The starting design is a 64-residue minibinder that lays three helices against a mostly helical surface of its target, a MarR family winged helix-turn-helix transcriptional regulator from Holdemania. All structures and binding effects described here are computed, not measured.

Target sequence: MFKIKKALVSTNTKIYRTPFSPNEMNLLIFLSNNPHMDTAKVLTVTLGVSKSLVCRSVDSLMQKGYLRGEVDPRDHRITHLILTEKAAPIIQTLQENWTRFAQRVTQAISQEDLETYKRVNQQLIQNIQRLADADFDREETIEK

Starting binder: DFSEFIRQAGQFASPEAQESLEKVLEFAEKIKKKGTKESQEIYLFIQEVVFLTYIFDPLDRNNQ

Computed backbone of the complex, before any changes:
């Protein structure tokens, strides 16, 4: 399992010969999936990294033309971070690299075995989700 | 750590997969906070199940 973590990070950082840092790539993917969560404060909290690292990565992406700022019309102290069109092909490549990694991890496993393992894994997720829901509901229904 | 890996890996998954696993990951963090050896093993098991979900998500469209 720990080797998968290192492999994932290595795959994401080899997309271009130019130096995108791991956090720069993480910001690109996160904003692509969550365009409404677009301030430095939210990014710091949600990604769980230091504010200084977020700010450096935001500044770098802006200088490279992948990100732009837009001042909030209701609070001029807030800047919204918006992906530019230049970012789209990079984000597509990152998605494709994850797919390629998944294909390599499952290499030489028959389609039948993969389908069985997928079904078992989906049932485990559903069971864990039911346990999570019961824990949440118990806290709300203590009186009864 | 591995929980950060799982969160990062989840960003490549479809929005549907990410939303479906959000409560599962929150529950795993509650289990981790119990701090026992048994709770740590359960935490790691749940994270492995979630990670495998993220592995399988893109394969259905690309492998048939």
């Amino acid at each position: 399992m720990f080797k998968i973590k290192k492999a994932l990070v290595s795959t994401n950082t080899k997309i271009y010969r130019t130096p995108f840092s791991p956090n720069e790539m993480n910001l690109l993917i996160f904003l692509s999936n969550n365009p409404h969560m677009d301030t430095a404060k939210v990014l710091t909290v949600t990604l769980g990294v230091s504010k200084s690292l977020v700010c450096r990565s935001v500044d770098s992406l802006m200088q490279k033309g992948y990100l732009r700022g837009e001042v909030d019309p209701r609070d001029h102290r807030i800047t919204h971070l918006i992906l530019t069109e230049k970012a789209a092909p990079i984000i597509q490549t990152l998605q494709e690299n994850w797919t390629r990694f998944a294909q390599r991890v499952t290499q030489a496993i028959s389609q039948e075995d993969l389908e069985t393992y997928k079904r078992v894994n989906q049932q485990l997720i559903q069971n864990i989700q039911r346990l999570a829901d019961a824990d949440f509901d118990r806290e709300e229904t203590i009186e009864k | 750590d591995f929980s950060e890996f799982i969160r990062q890996a989840g960003q490549f998954a479809s929005p549907e997969a990410q939303e479906s696993l959000e409560k599962v990951l929150e529950f795993a963090e509650k289990i981790k906070k119990k701090g026992t050896k048994e709770s740590q093993e359960i935490y790691l098991f749940i994270q492995e199940v979630v990670f495998l979900t993220y592995i399988f998500d893109p394969l259905d469209r690309n492998n048939q």

On the binder's first helix, Ala9 and Phe12 meet target Trp98. On the second, Val24 and Phe27 cover target Ile128, while Lys23 and Lys30 pair with target Asp133 and Asp135. The third helix spans the target's Trp98 to Thr106 and Tyr117 to Ile128 stretches. Every mutation is in the binder and is judged against the parent sequence, meaning the best design so far.

The Q18N/F51L mutant ranks level with the starting design, which stays the parent. Gln18 only grazes target Asn33, and the shorter Asn18 finds no stable partner. Phe51 brushes target Trp98 and Phe101, whereas Leu51 rests against target Leu8. Neither original side chain is much engaged, which may be why the exchange matters little.

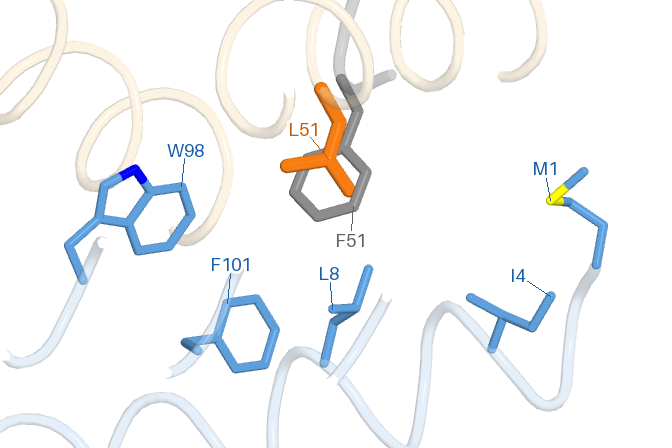
F51L near target Leu8, Trp98 and Phe101, with the old side chain in gray, the new one in orange and target residues in blue. The close-ups each come from a single predicted structure, whose polar contacts are dashed; the description keeps to bonds found in a majority of the models.

With F5L/V24A, predicted affinity decreases sharply. Phe5 lies against target Leu8 and Val9, but Leu5 holds no lasting contact. On the second helix, Val24 meets target Ile128 and Gln129, while Ala24 scarcely reaches Ile128. Both mutations remove hydrophobic surface, and this mutant alone cannot apportion the loss.

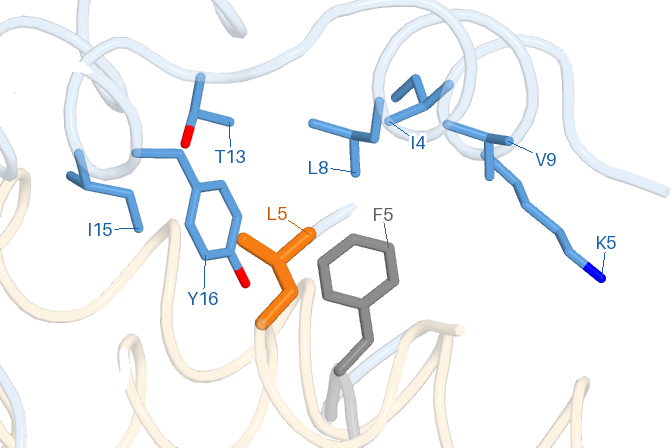
F5L beside target Lys5, Leu8 and Val9.

D1R/F5M ranks lower than the parent sequence. Binder residue 1 makes no steady contact with either charge. Met5 leans on target Lys5 in place of Leu8 and Val9, so a flexible chain may be a poor substitute for the aromatic ring, although a longer-range effect of the charge reversal cannot be excluded.

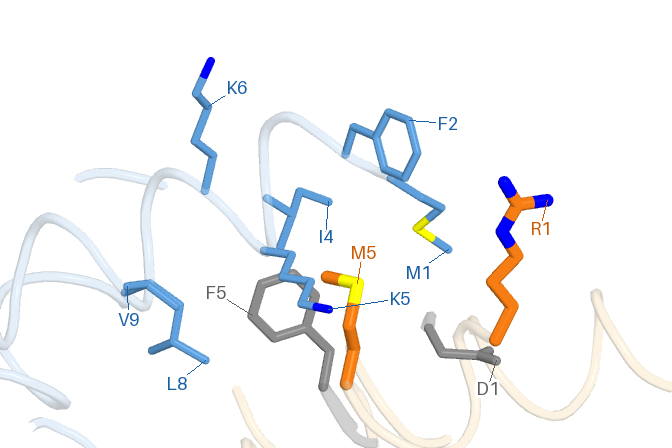
D1R/F5M with target Met1, Lys5, Leu8 and Val9.

Q11L/S20Q is predicted to improve binding and becomes the parent sequence. Both positions keep their backbone hydrogen bonds, to target Asn33 and Gln129 respectively. Leu11 now also nestles among target Asn26, Phe30 and Leu47, a partly hydrophobic patch that plausibly suits leucine better than an amide, and the longer Gln20 reaches target Ile125. Either addition could account for the gain.

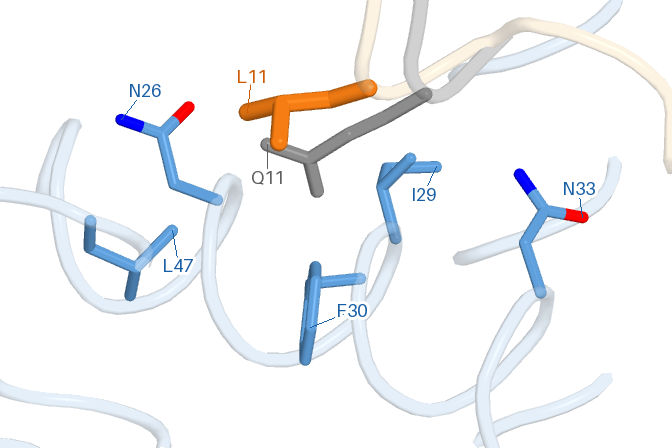
Q11L among target Asn26, Phe30, Asn33 and Leu47.

On this background, F2M/F12I is predicted to impair binding. Binder Phe2 touches target Leu8 in the parent, and Met2 lets go of it. Phe12 sits among target Ile29, Leu94, Gln95 and Trp98; Ile12 keeps all but Leu94. The shorter, branched side chain probably fills that site less well, though the loss at position 2 may count too.

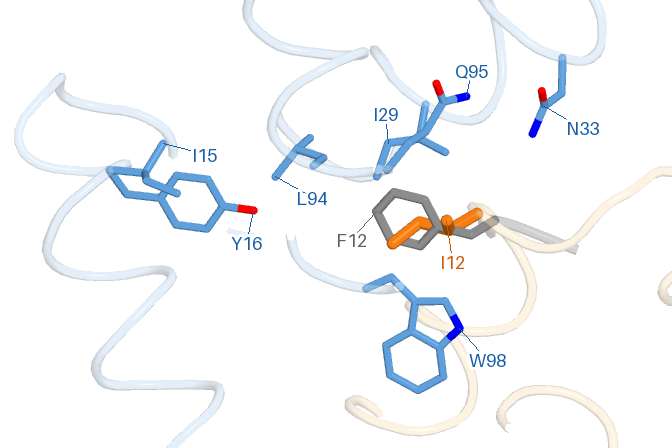
F12I with target Ile29, Leu94, Gln95 and Trp98.

The F27Q/T53L mutant ranks far lower. Phe27 spreads over target Leu131, Ala132 and Asp135, whereas Gln27 merely skims Asp133. Leu53 gives up threonine's hydrogen bond to target Asn121 and leans on target Lys118. Binder Gln20 and Leu21 also come away from target Ile125, suggesting that the second helix is less well seated.

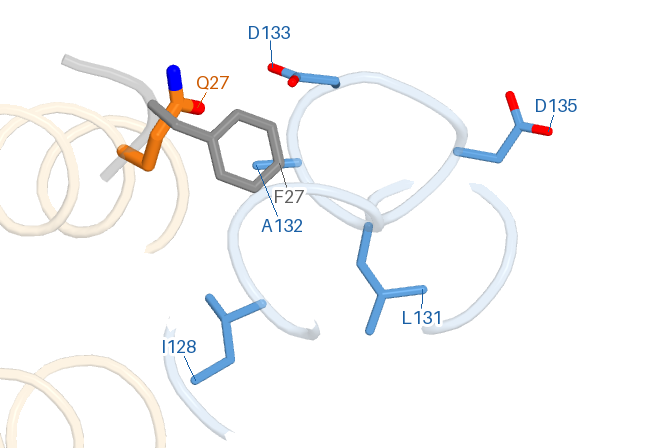
F27Q facing target Leu131, Ala132, Asp133 and Asp135.

Predicted affinity decreases steeply for R7L/I55W. In the parent, Arg7 donates a hydrogen bond to the backbone of target Leu47, and Ile55 fits between target Trp98, Phe101 and Ala102. The mutant cannot be placed reliably on the target, so its contacts are unknown. A leucine side chain cannot make that bond, and tryptophan may be too large for the isoleucine's space.

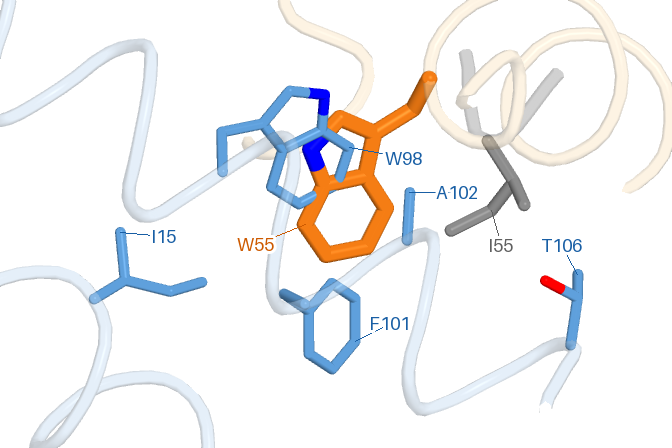
I55W, overlaid on the parent's pose, with target Trp98, Phe101 and Ala102.

L11F/A13G/F56L also ranks far lower, again without a trustworthy binding mode. The parent's Leu11 occupies the patch at target Phe30 and Leu47, Ala13 lightly meets target Asn33, and Phe56 lies on target Tyr117 and Lys118. Crowding at position 11, a looser loop from glycine and lost ring surface at 56 are all possible causes that cannot be separated here.

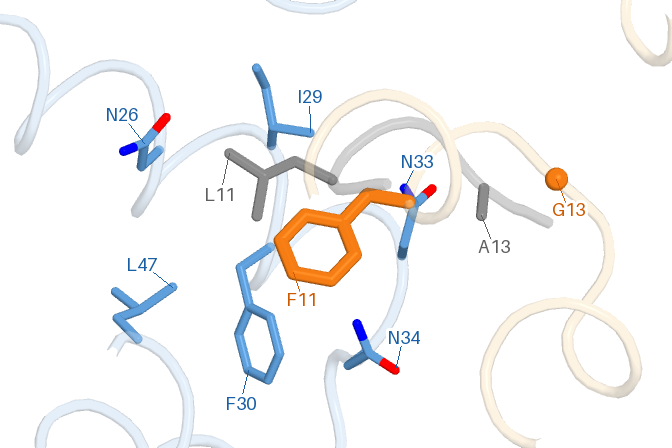
L11F/A13G near target Asn26, Phe30, Asn33 and Leu47.

E26I/L52Y leaves predicted affinity essentially unchanged and is not kept. Binder position 26 has no regular partner before or after. Leu52 contacts target Tyr117 and Asn121, while Tyr52 retains only Tyr117, so the larger ring appears to be accommodated without adding anything useful.

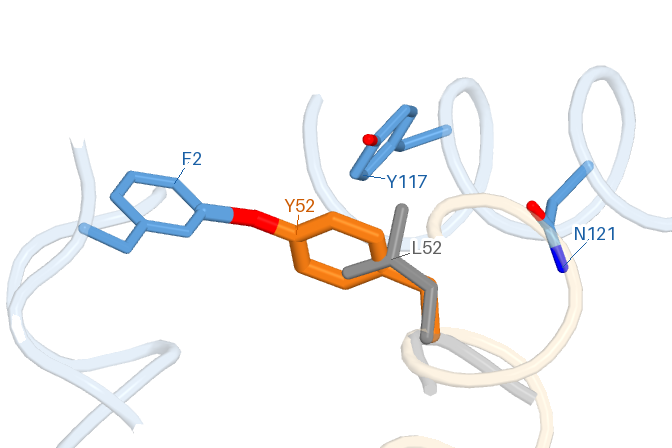
L52Y next to target Tyr117 and Asn121.

A9V/F56Y is predicted to impair binding severely. The local contacts do not explain this well: Val9 still meets target Trp98, and Tyr56 keeps target Tyr117 and Lys118 while adding Leu114. Elsewhere, however, binder Phe5, Gln20 and Leu52 lose target Phe101, Ile125 and Asn121, respectively. Extra bulk at a snug site may be levering other parts of the interface apart.

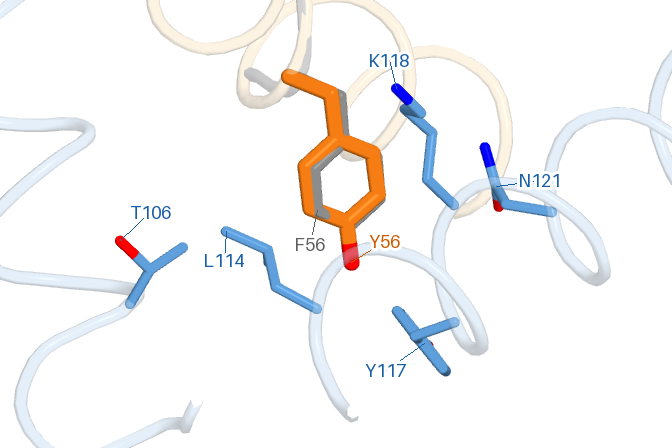
F56Y with target Leu114, Tyr117 and Lys118.

With F12Y/F27Y, predicted affinity increases, and both tyrosines are carried forward. Tyr12 stays with target Ile29, Leu94 and Trp98 but releases Gln95. Tyr27 holds target Leu131, Ala132 and Asp135 and adds Ile128. Farther off, binder Asn62 gains a hydrogen bond to target Thr99. Neither new hydroxyl shows a hydrogen bond to the target, so the benefit may come from slightly reseated rings at sites that mix apolar and polar neighbors.

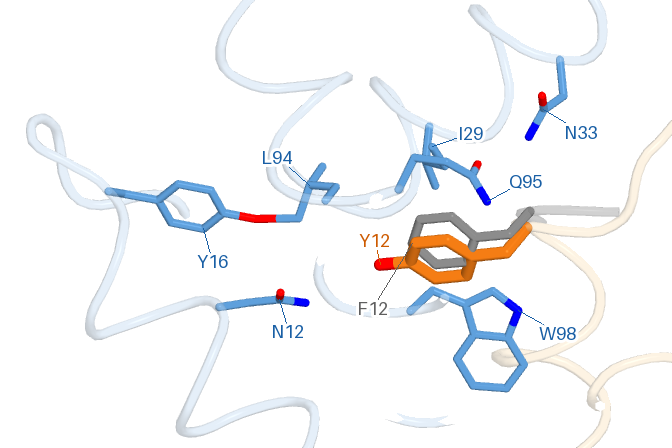
F12Y among target Ile29, Leu94, Gln95 and Trp98.

E4D/P58V ranks about the same as the new parent sequence, which is retained. Neither acid at binder position 4 engages the target consistently. Val58 lies against target Trp98 and Thr99 just as proline does, suggesting that a compact apolar side chain is enough there.

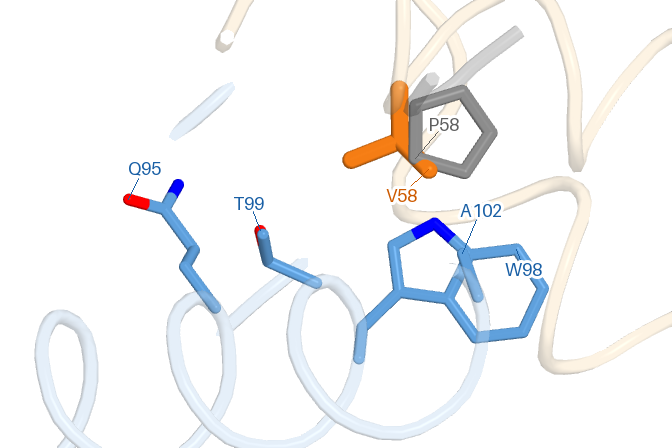
P58V beside target Trp98 and Thr99.

Y27M/P58M ranks lower. Met27 keeps target Leu131 and Ala132 but lacks the ring's contacts with Ile128 and Asp135, and the salt bridge from binder Lys30 to target Asp135 disappears. Met58 holds target Trp98 but not Thr99. The result fits a preference for a broad, flat side chain at 27, though position 58 may share responsibility.

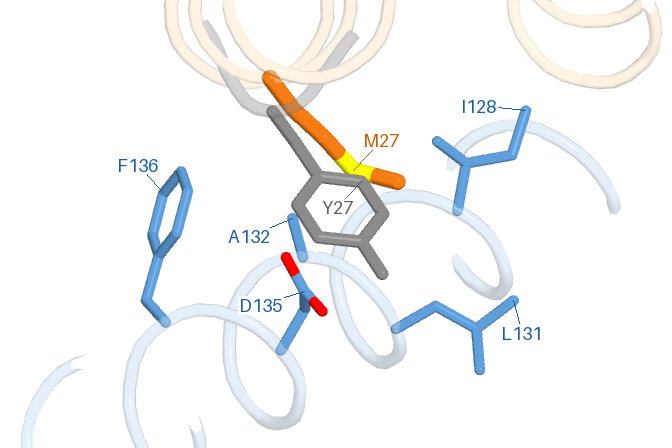
Y27M facing target Ile128, Leu131, Ala132 and Asp135.

The triple mutant S39G/L52M/N62A ranks higher and takes over as the parent sequence. The contacts offer no clear reason. Binder residue 39 has no steady partner in either form, Met52 keeps target Tyr117 but drops Asn121, and Ala62 loses asparagine's hydrogen bond to target Thr99, only brushing it and Gln103. Alanine's helix propensity or methionine's adaptability could contribute, but both ideas are conjecture.

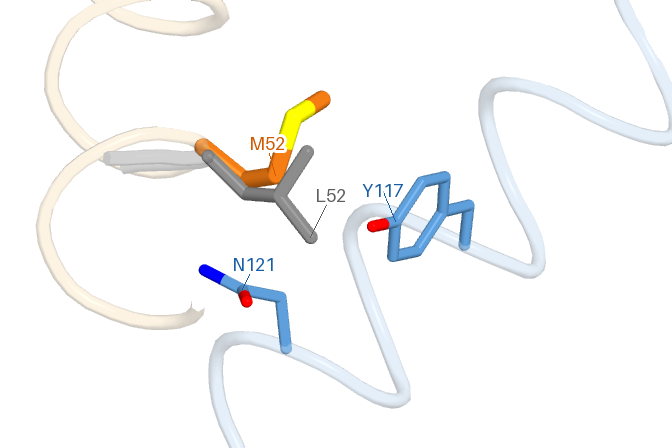
L52M alongside target Tyr117 and Asn121.

For Q18H/T53F, predicted affinity decreases. In this parent Gln18 hydrogen-bonds to target Asn34, which His18 hardly reaches. Thr53 bonds to target Asn121 and touches Ile125; Phe53 still touches Ile125, but its bond to Asn121 is a backbone one. Like the earlier leucine, phenylalanine removes the hydroxyl at 53, hinting that a small polar residue belongs there, although neither mutation is tested alone.

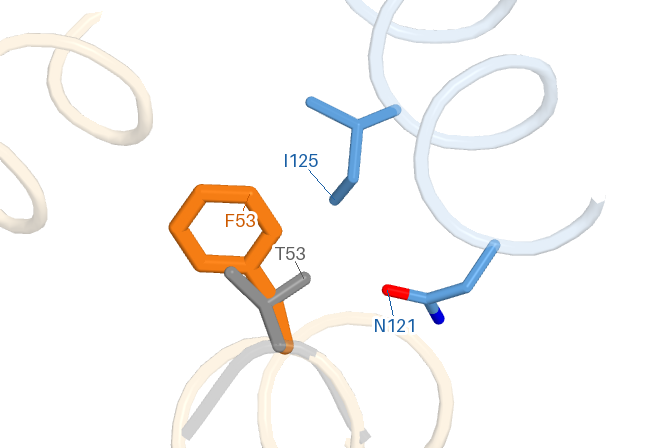
T53F with target Asn121 and Ile125.

Q8L/V24A makes no appreciable difference to predicted binding, and the parent stands. Leu8, like Gln8, only skirts target Asn26, and it also grazes the target's own Leu8. Ala24 largely withdraws from target Ile128, while binder Phe45 gains contact with that residue, perhaps compensating. Since V24A is tolerated here, F5L looks the likelier cause of the earlier large drop, with the caveat that the backgrounds differ.

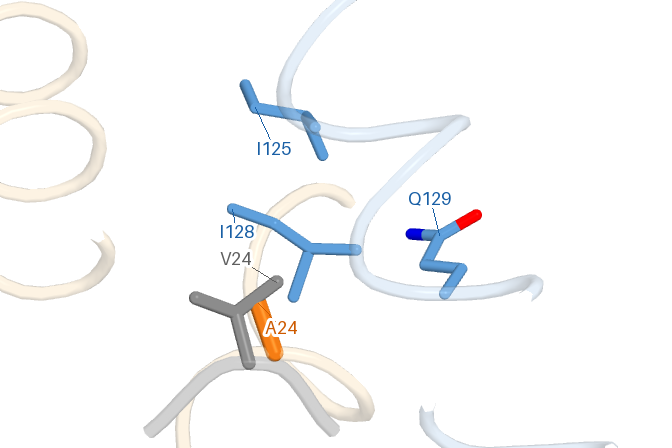
V24A near target Ile125, Ile128 and Gln129.

The best design overall carries Q11L/F12Y/S20Q/F27Y/S39G/L52M/N62A. It ranks far higher than the start, and its interface is modelled with confidence.

Final binder: DFSEFIRQAGLYASPEAQEQLEKVLEYAEKIKKKGTKEGQEIYLFIQEVVFMTYIFDPLDRANQ

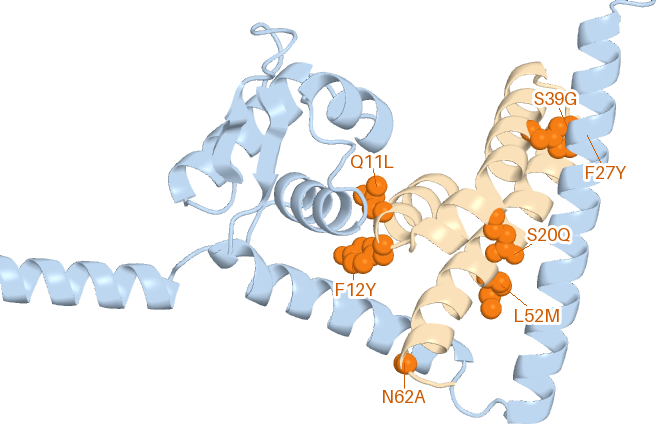
The final complex, with the target in pale blue, the binder in pale orange and side chains that differ from the start as orange spheres.

The predictions favor a binder that covers the target's hydrophobic patches with closely sized side chains. On the first helix, that means phenylalanine at 5, leucine at 11 against target Phe30 and Leu47, and an aromatic ring at 12 beside target Leu94 and Trp98. The second helix does best with a ring at 27 over target Ile128 to Asp135, and tyrosines at 12 and 27 are preferred as a pair. On the third, Ile55 fits by target Phe101, and Phe56 by target Tyr117. Polar contacts complete the interface: binder Arg7 to the backbone of target Leu47, Thr53 to target Asn121, Lys23 and Lys30 to the target's acidic stretch, and Asp60 to target Lys118.

Binder positions 8, 24, 51 and 52 appear more forgiving, and 58 accepts valine as well as proline. The predictions disfavor mutants that remove the rings at 5, 12 or 27, put a large hydrophobe at 53, enlarge Ala9, Leu11 or Ile55, or alter Phe56. Because these mutations all come in combinations, each single-position preference remains an inference.